# Mutating a minibinder against a Naasia DUF2017 family protein

Leucines and phenylalanines lie among arginines, aspartates and other charged residues at this largely helical site on a DUF2017 family protein from Naasia. The chemical problem for a 65-residue minibinder was to fit both kinds of surface at once, since covering a nonpolar patch can also deprive a neighbouring charge of water. All structures and effects described here came from a prediction model, and real binding may differ.

Target sequence: MTGFARVGPVLERHFDGQERALLRRLCEELAELMESAGDPAEVVPGDRVVARLLPDPYPDDAAASTEFQGFVRSRLAEDKAGTVRALAHDLSSGDADVGVLVRLDEQRIEVWLRGLTDLRLALFERAEEEWDRSQRRSLEQLLDWLGWLLSDLLDQLDG

Starting binder: MNYKKAKKLFRYLFFGLKKEHPGIDPTFLANYAAFQAIDAAKDELSFSEKKKLYKDAEKLAKELQ

Predicted complex (target, then binder):
Amino acid sequence: MTGFARVGPVLERHFDGQERALLRRLCEELAELMESAGDPAEVVPGDRVVARLLPDPYPDDAAASTEFQGFVRSRLAEDKAGTVRALAHDLSSGDADVGVLVRLDEQRIEVWLRGLTDLRLALFERAEEEWDRSQRRSLEQLLDWLGWLLSDLLDQLDG
Amino acid sequence: MNYKKAKKLFRYLFFGLKKEHPGIDPTFLANYAAFQAIDAAKDELSFSEKKKLYKDAEKLAKELQ
């Protein structure tokens, strides 16, 4: 697999039409889920992805847990939706049937690290729920690809 | 993802969250970012490495207050 390459101040990678369409769809689906989860007027009972991405960090502190649920949770959900929508936008060009050369400066790299992390966590939960063996295997391959991409991006950064 | 990469990811997640949410307690954001980085590493981190990351995350948050 071809990874990101440093070209001057930016990182570049070509995403073919299939990679592009798939990653955009994942981003859009997660964004819609996070927008729904952050809306206090919408009840989304028992969604494993929501639980994974918006966990209560204070299970043993009722006052802190109440503050999280009443204020912090919706702000984090909104932030996550915006992040993956920004990632999808980086994959948007005029011709949807061809690939795109993605170019990332420092600010866009942060968006991609955050978005890829959330997409992987979401895919992990969807794969865990999947009963169909063939579909589960497909989700796991996608999870592995996103994991490779995240790791490759991290390798290009000082640390 | 090994510990070195997970720690790098944690730092990017934490500082991104801190920038977007300056009114939220940095200790909460650091623990949250550490949780996300550990979860992204799946089963590749030892218990000792996970504990170290949480400890380093809280130390970093304290230094920034």
């Amino acid at each position: 697999m071809t990874g990101f390459a440093r070209v001057g101040p930016v990182l570049e990678r070509h995403f073919d039409g299939q990679e592009r369409a798939l990653l955009r769809r994942l981003c859009e689906e997660l964004a819609e889920l996070m927008e729904s989860a952050g809306d206090p007027a919408e009840v989304v009972p028992g969604d494993r992805v929501v639980a994974r991405l918006l966990p209560d960090p204070y299970p043993d502190d009722a006052a802190a847990s109440t503050e999280f649920q009443g204020f912090v949770r919706s702000r984090l959900a909104e932030d996550k939706a915006g992040t993956v929508r920004a990632l999808a936008h980086d994959l948007s060009s005029g011709d949807a049937d061809v690939g795109v050369l993605v170019r990332l400066d420092e600010q866009r790299i942060e968006v991609w690290l955050r978005g890829l992390t959330d997409l992987r966590l979401a895919l992990f939960e969807r794969a865990e729920e999947e009963w169909d063996r063939s579909q589960r295997r497909s989700l796991e391959q996608l999870l592995d690809w996103l994991g490779w991409l995240l790791s490759d991006l991290l390798d290009q950064l000082d640390g | 993802m090994n510990y070195k990469k997970a720690k790098k990811l944690f730092r990017y997640l934490f500082f991104g969250l801190k920038k977007e949410h300056p009114g939220i307690d940095p200790t909460f954001l650091a623990n949250y970012a550490a949780f996300q980085a550990i979860d992204a590493a799946k089963d590749e981190l030892s218990f000792s490495e996970k504990k170290k990351l949480y400890k380093d995350a809280e130390k970093l948050a304290k230094e920034l207050q």

The binder met the site with two helices and adjoining loops. Each variant was built on, and compared with, the best design so far, called the template. Mutations always refer to the binder.

## E20Q

Binder E20, in the first helix, lay against the like-charged target D79. The E20Q variant's affinity was estimated to be close to the template's. Glutamine kept the contact without the charge, suggesting that the repulsion had cost little. The template stayed.

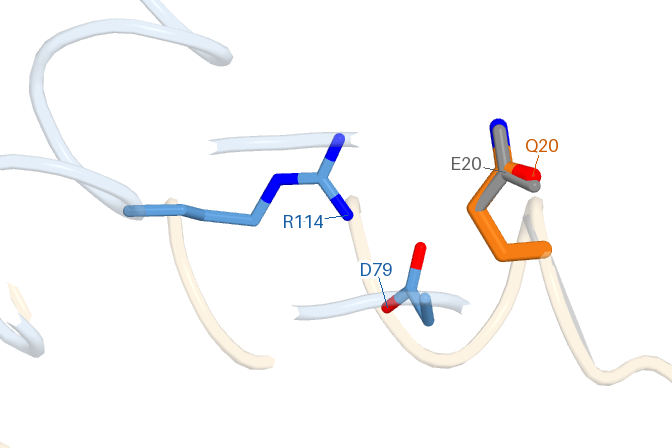
E20Q near target D79 and R114, with the old side chain gray, the new one orange and target residues blue. The close-ups each come from a single predicted structure, whose polar contacts are dashed; the discussion ignores those that don't recur across predictions.

## L9Y

Binder L9, also in the first helix, nestled against target L150 and L154. With L9Y, predicted binding went sharply downward. The model could not place this binder reliably, and it was discarded. Tyrosine's bulky ring and polar hydroxyl probably fitted poorly among the leucines.

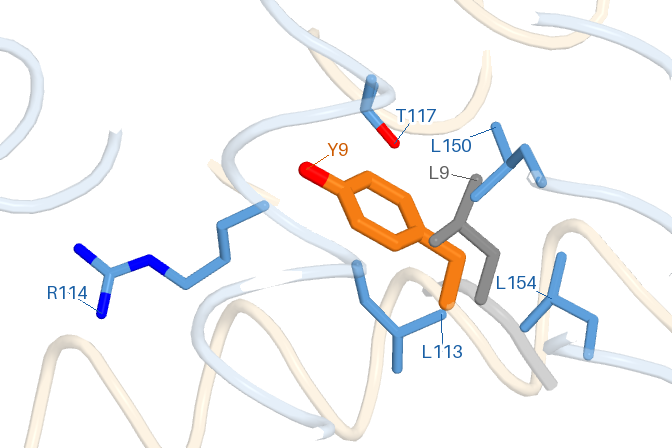
L9Y with target L113, R114, T117, L150 and L154.

## K8R/L9Q/Y32I

Binder K8 hydrogen-bonded to the backbone of target L154 and L157, next to the leucine contacts of L9. In the second helix, Y32 touched target P55 and L76 and hydrogen-bonded to K80 and the L53 backbone. There was reason to expect much weaker binding from K8R/L9Q/Y32I. No dependable pose emerged, and the variant was dropped. Glutamine made position 9 polar and isoleucine lacked tyrosine's hydroxyl, but the three mutations could not be judged separately.

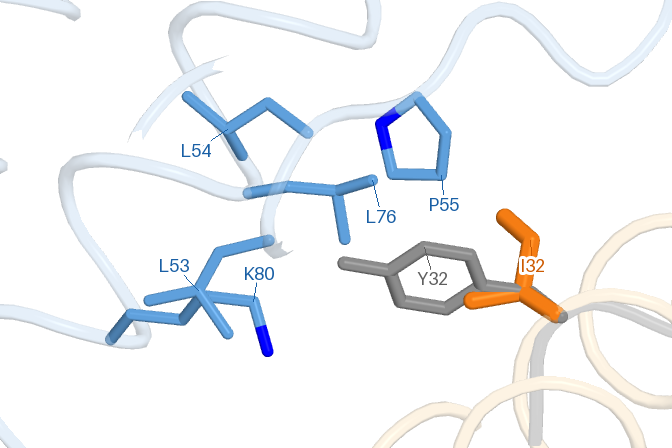
Y32I overlaid on the template's pose, with target L53, P55, L76 and K80.

## L13K/H21Y/D39P

Binder L13 leaned on target R114, the loop residue H21 touched R75 and hydrogen-bonded to D79, and D39 formed a salt bridge with R52. The takeaway for L13K/H21Y/D39P was that predicted binding deteriorated greatly. Its placement was uncertain, and it was set aside. Lysine beside an arginine and proline within a helix were both plausible liabilities, though neither was tested alone.

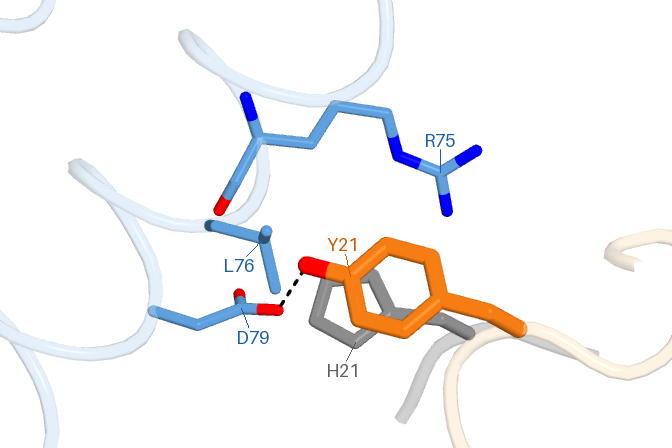
H21Y with target R75, L76 and D79.

## K42E

Binder K42, in a loop after the second helix, touched target F124 and sat near the like-charged R120. Relative to the template, K42E neither raised nor lowered modelled affinity appreciably. Glutamate formed a salt bridge with R120, but the F124 contact disappeared and binder D39 fitted less closely against target R52. These changes may have cancelled, and the template was retained.

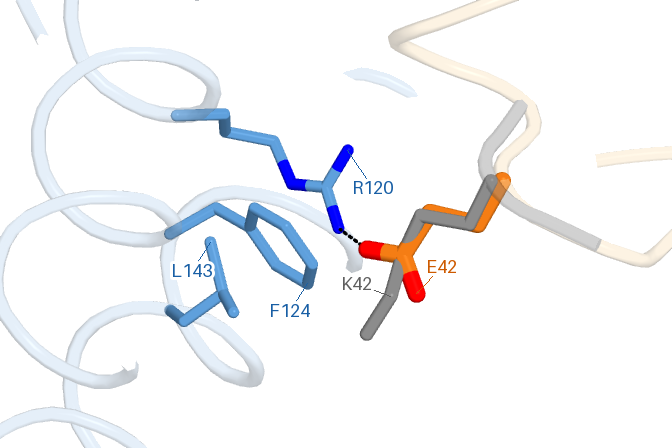
K42E with target R120, F124 and L143.

## F28K

Binder F28, in the second helix, rested among target P57, Y58, F68, V72 and L76. In the modelled complex, F28K was an affinity-reducing change. Lysine kept Y58 and found a salt bridge with target E67, but left the rest of the cluster. An ion pair apparently could not replace the ring's nonpolar coverage, and the mutation was not kept.

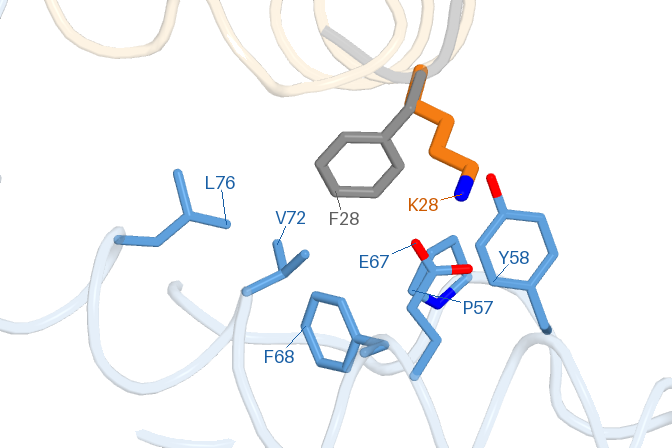
F28K with target P57, Y58, E67, F68, V72 and L76.

## L9Y/H21E/A40D

Binder L9 touched target L150 and L154, H21 hydrogen-bonded to D79, and the backbone of A40 hydrogen-bonded to R120. The affinity of L9Y/H21E/A40D was estimated to be far below the template's. It had no trustworthy pose and went no further. L9Y had done similar damage alone, so little could be learned about the two added acids.

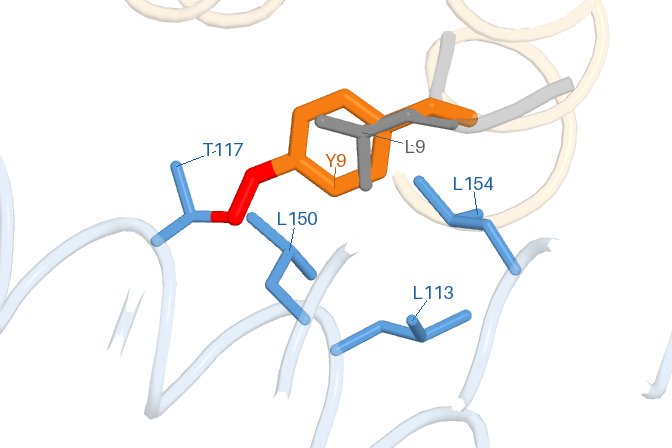
L9Y with target L113, T117, L150 and L154.

## Q36Y

Binder Q36, in the second helix, hydrogen-bonded to target D118. For Q36Y, the predicted direction of binding was downward. Tyrosine reached target L53, P55, K80 and L121 but gave up the D118 bond, while binder L9 lost target L150 and binder H21 lost its bond to D79. The larger ring may have unsettled the surrounding fit, so glutamine stayed.

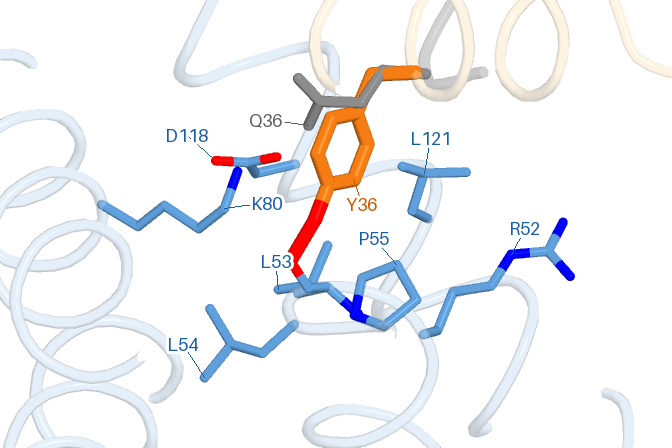
Q36Y with target L53, P55, K80, D118 and L121.

## E20K

E20K reversed the binder charge lying against target D79. There was reason to expect binding to be neither stronger nor weaker. Lysine formed a salt bridge with D79 but also approached the positive target R114, perhaps exchanging one repulsion for another. The template was unchanged.

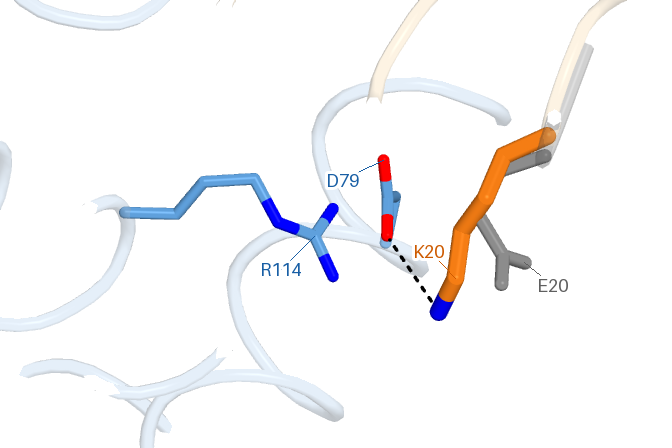
E20K with target D79 and R114.

## H21L

Binder H21 lay against target R75 and D79, hydrogen-bonding to the latter. The takeaway for H21L was a large improvement in predicted binding. Leucine gave up the hydrogen bond, kept both neighbours and added target L76. Elsewhere, binder L13 gained target T117, while F28 lost Y58 and L76. Arginine has a nonpolar stem, so a leucine between R75 and L76 plausibly gained more than histidine's bond had supplied. This variant became the template.

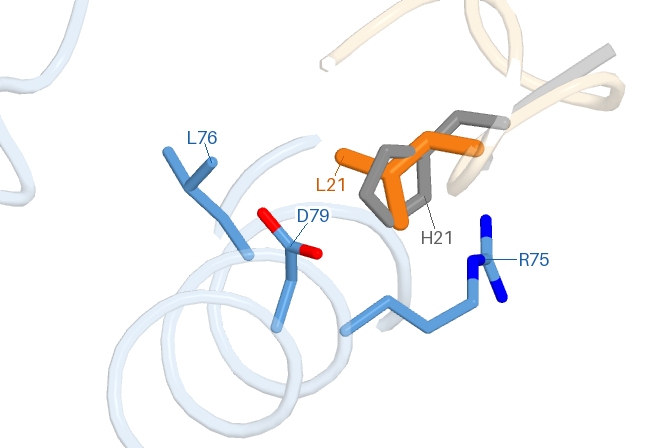
H21L with target R75, L76 and D79.

## L9R/A40L/K42E

In this template, binder L9 touched target L113, L150 and L154, while A40 bonded to R120 through its backbone and K42 sat near the same arginine. L9R/A40L/K42E lowered modelled affinity drastically. The complex could not be placed with confidence, and the variant was rejected. K42E had been neutral earlier, which cast suspicion on the charge introduced among leucines at position 9, the added bulk at 40, or both.

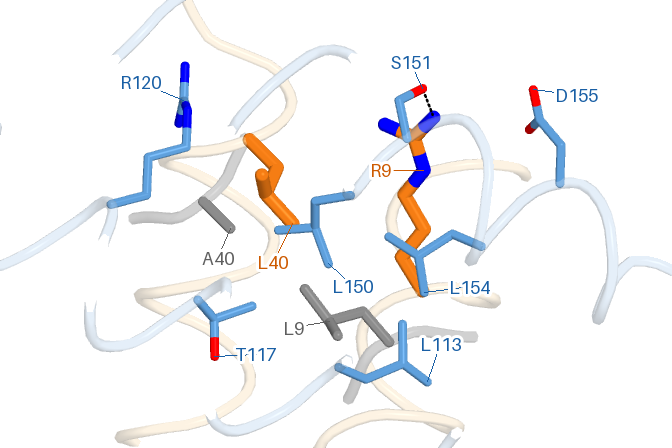
L9R and A40L with target L113, T117, R120, L150 and L154.

## E20L

Binder E20 still lay against target D79, now with L21 beside it. In the modelled complex, E20L was a strongly affinity-reducing change. The new leucine touched target R75, L76 and D79, but the pose shifted. Binder K8 lost its bonds to the target backbone, and K19 lost its salt bridge with target E110. Since glutamine and lysine had been tolerated, leucine's attraction to the nearby patch may have pulled the binder out of position. Glutamate stayed.

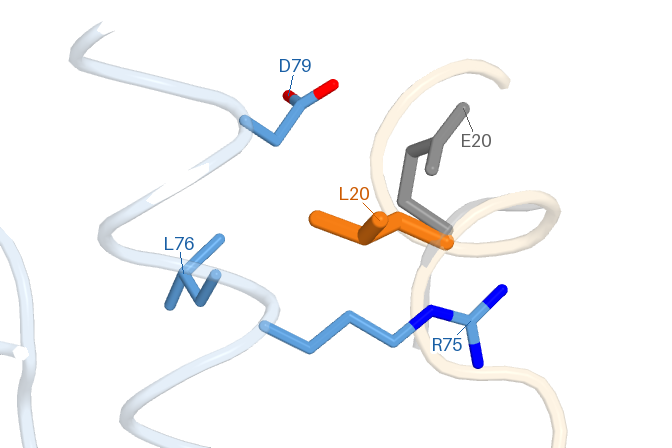
E20L with target R75, L76 and D79, the old binder overlaid on the new pose.

## Y12K

Binder Y12, in the first helix, covered target L113 and L157. The Y12K variant's affinity was estimated to be much lower than the template's. No reliable arrangement was found, and tyrosine was retained. A flexible, charged lysine was presumably a poor substitute for a broad ring over these leucines.

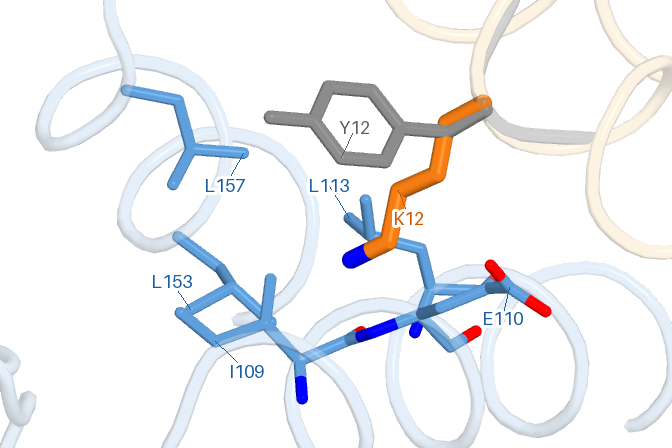
Y12K overlaid on the template's pose, with target I109, E110, L113, L153 and L157.

## K42M

Binder K42 remained near the positive charge of target R120. With K42M, predicted binding moved upward. Methionine settled against target R120, F124 and L143. Charge reversal had brought no gain here, so the benefit probably came from nonpolar contact more than from relieving repulsion. K42M joined H21L in the template.

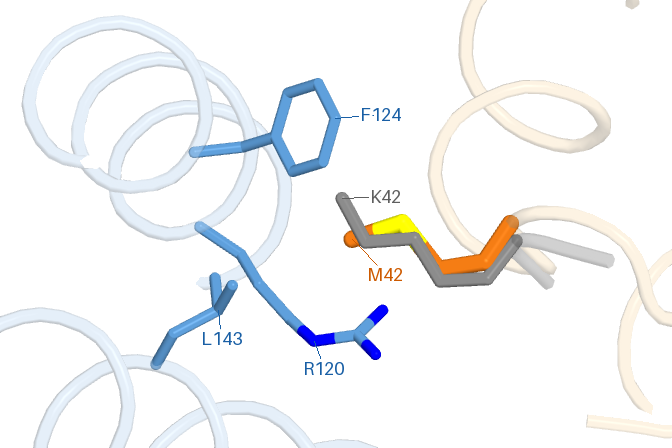
K42M with target R120, F124 and L143.

## F15R

Binder F15, in the first helix, had no consistent contact with the target. There was reason to expect F15R to leave binding about as strong as before. Arginine formed salt bridges with target E106 and E110, but such pairs may gain little when they compete with water. The template stayed as it was.

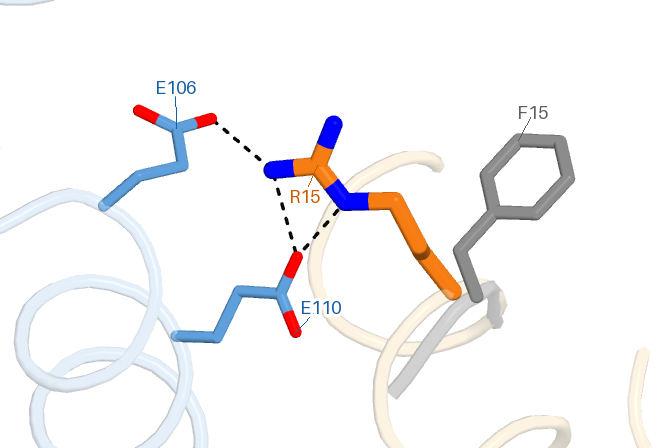
F15R with target E106 and E110.

## F15R/G16A/A40V

Binder F15 had no steady partner, G16 only grazed target E110 and R114, and A40 bonded to R120 through its backbone. The takeaway for F15R/G16A/A40V was that predicted binding improved. R15 paired with target E110, and A16 touched R114. V40 kept the backbone bond and fitted against target T117, R120, L121 and L150.

F15R alone had been neutral, so the gain probably involved the two small nonpolar additions. Valine may have filled spare room and alanine may have steadied the helix, but neither was isolated. All three mutations entered the template.

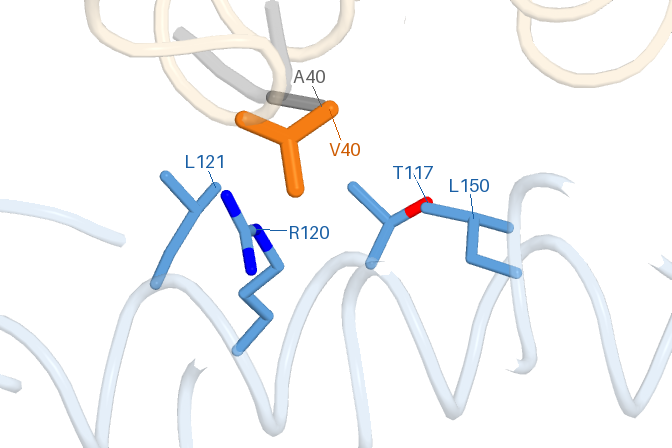
A40V with target T117, R120, L121 and L150.

## K19R/E20L/F28I

Binder K19 bonded to target Q107 and E110, E20 lay near D79, and F28 touched P57, F68 and V72. K19R/E20L/F28I lowered modelled affinity steeply. Arginine kept E110 but lost Q107, L20 touched D79 and bonded to R75, and isoleucine reached only P57 and Y58. E20L had been harmful alone, and the ring's lost contacts may have compounded that. The variant was dropped.

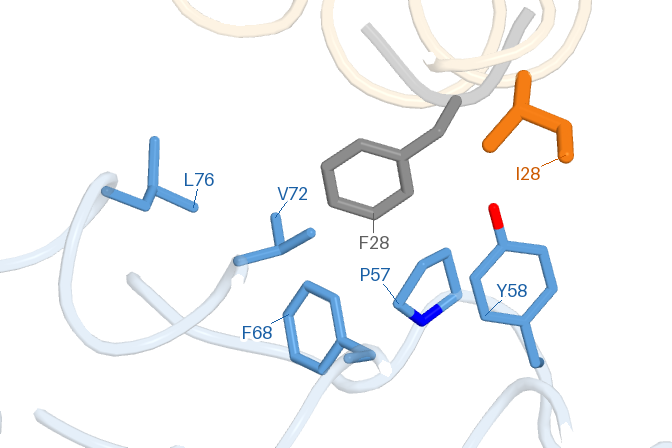
F28I with target P57, Y58, F68, V72 and L76.

## E20K/I24V/F35Q

Binder E20 sat near target D79, the loop residue I24 touched V72, and F35 had no persistent contact in this template. In the modelled complex, E20K/I24V/F35Q was roughly affinity-neutral. K20 touched D79, valine kept V72, and Q35 found no partner, while binder M42 lost target L143. These positions seemed tolerant, although offsetting effects remained possible. The template was kept.

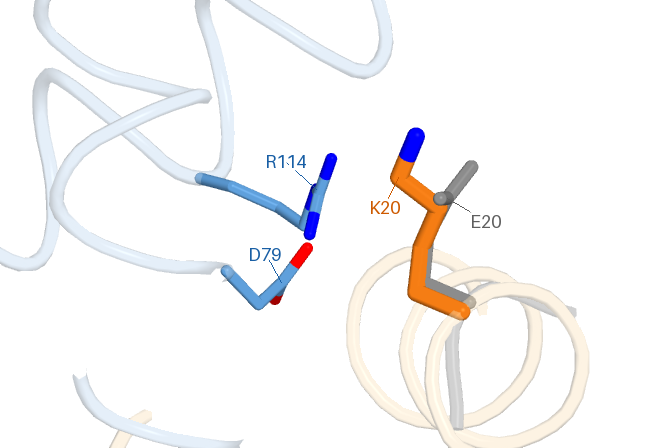
E20K with target D79 and R114.

## The resulting design

The best design carried F15R/G16A/H21L/A40V/K42M. It was predicted to bind far better than the starting binder, with a confidently modelled interface.

Final binder: MNYKKAKKLFRYLFRALKKELPGIDPTFLANYAAFQAIDVAMDELSFSEKKKLYKDAEKLAKELQ

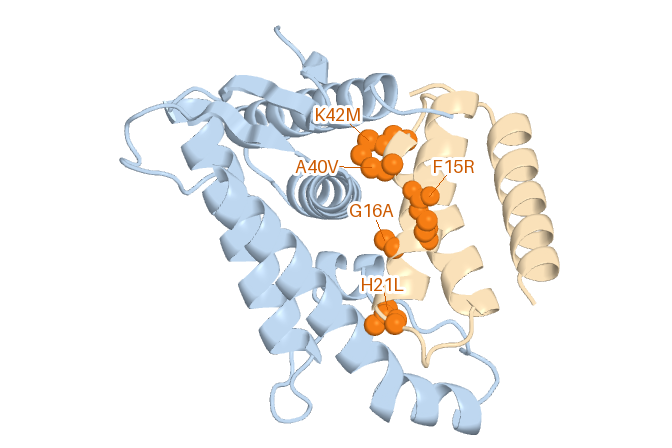
The final complex, with the target pale blue, the binder pale orange and side chains that differ from the start as orange spheres.

## What this target wants from a binder

The predictions favored well-fitted nonpolar side chains at the main anchors: binder L9 and Y12 over target L113, L150, L154 and L157, and F28 against P57, F68 and V72. Leucine at 21 suited target R75 and L76, and methionine at 42 suited R120, F124 and L143. Alanine at 16 and valine at 40 were favored as part of a combination.

Polar contacts surrounded these anchors. Binder Q36 bonded to target D118 and was preferred to tyrosine. The bonds made by binder K5, K8, K19, Y32 and D39 were present in both the starting and final designs, though their individual worth was not established. New salt bridges at positions 15, 20 and 42 brought no predicted gain by themselves.

The predictions argued against tyrosine at 9, lysine in place of the rings at 12 and 28, and leucine at 20, where charged or polar side chains were tolerated. Positions 20 and 21 were neighbours, yet leucine had opposite predicted effects at each: added nonpolar surface seemed to help only where it fitted the pose that the rest of the binder already held.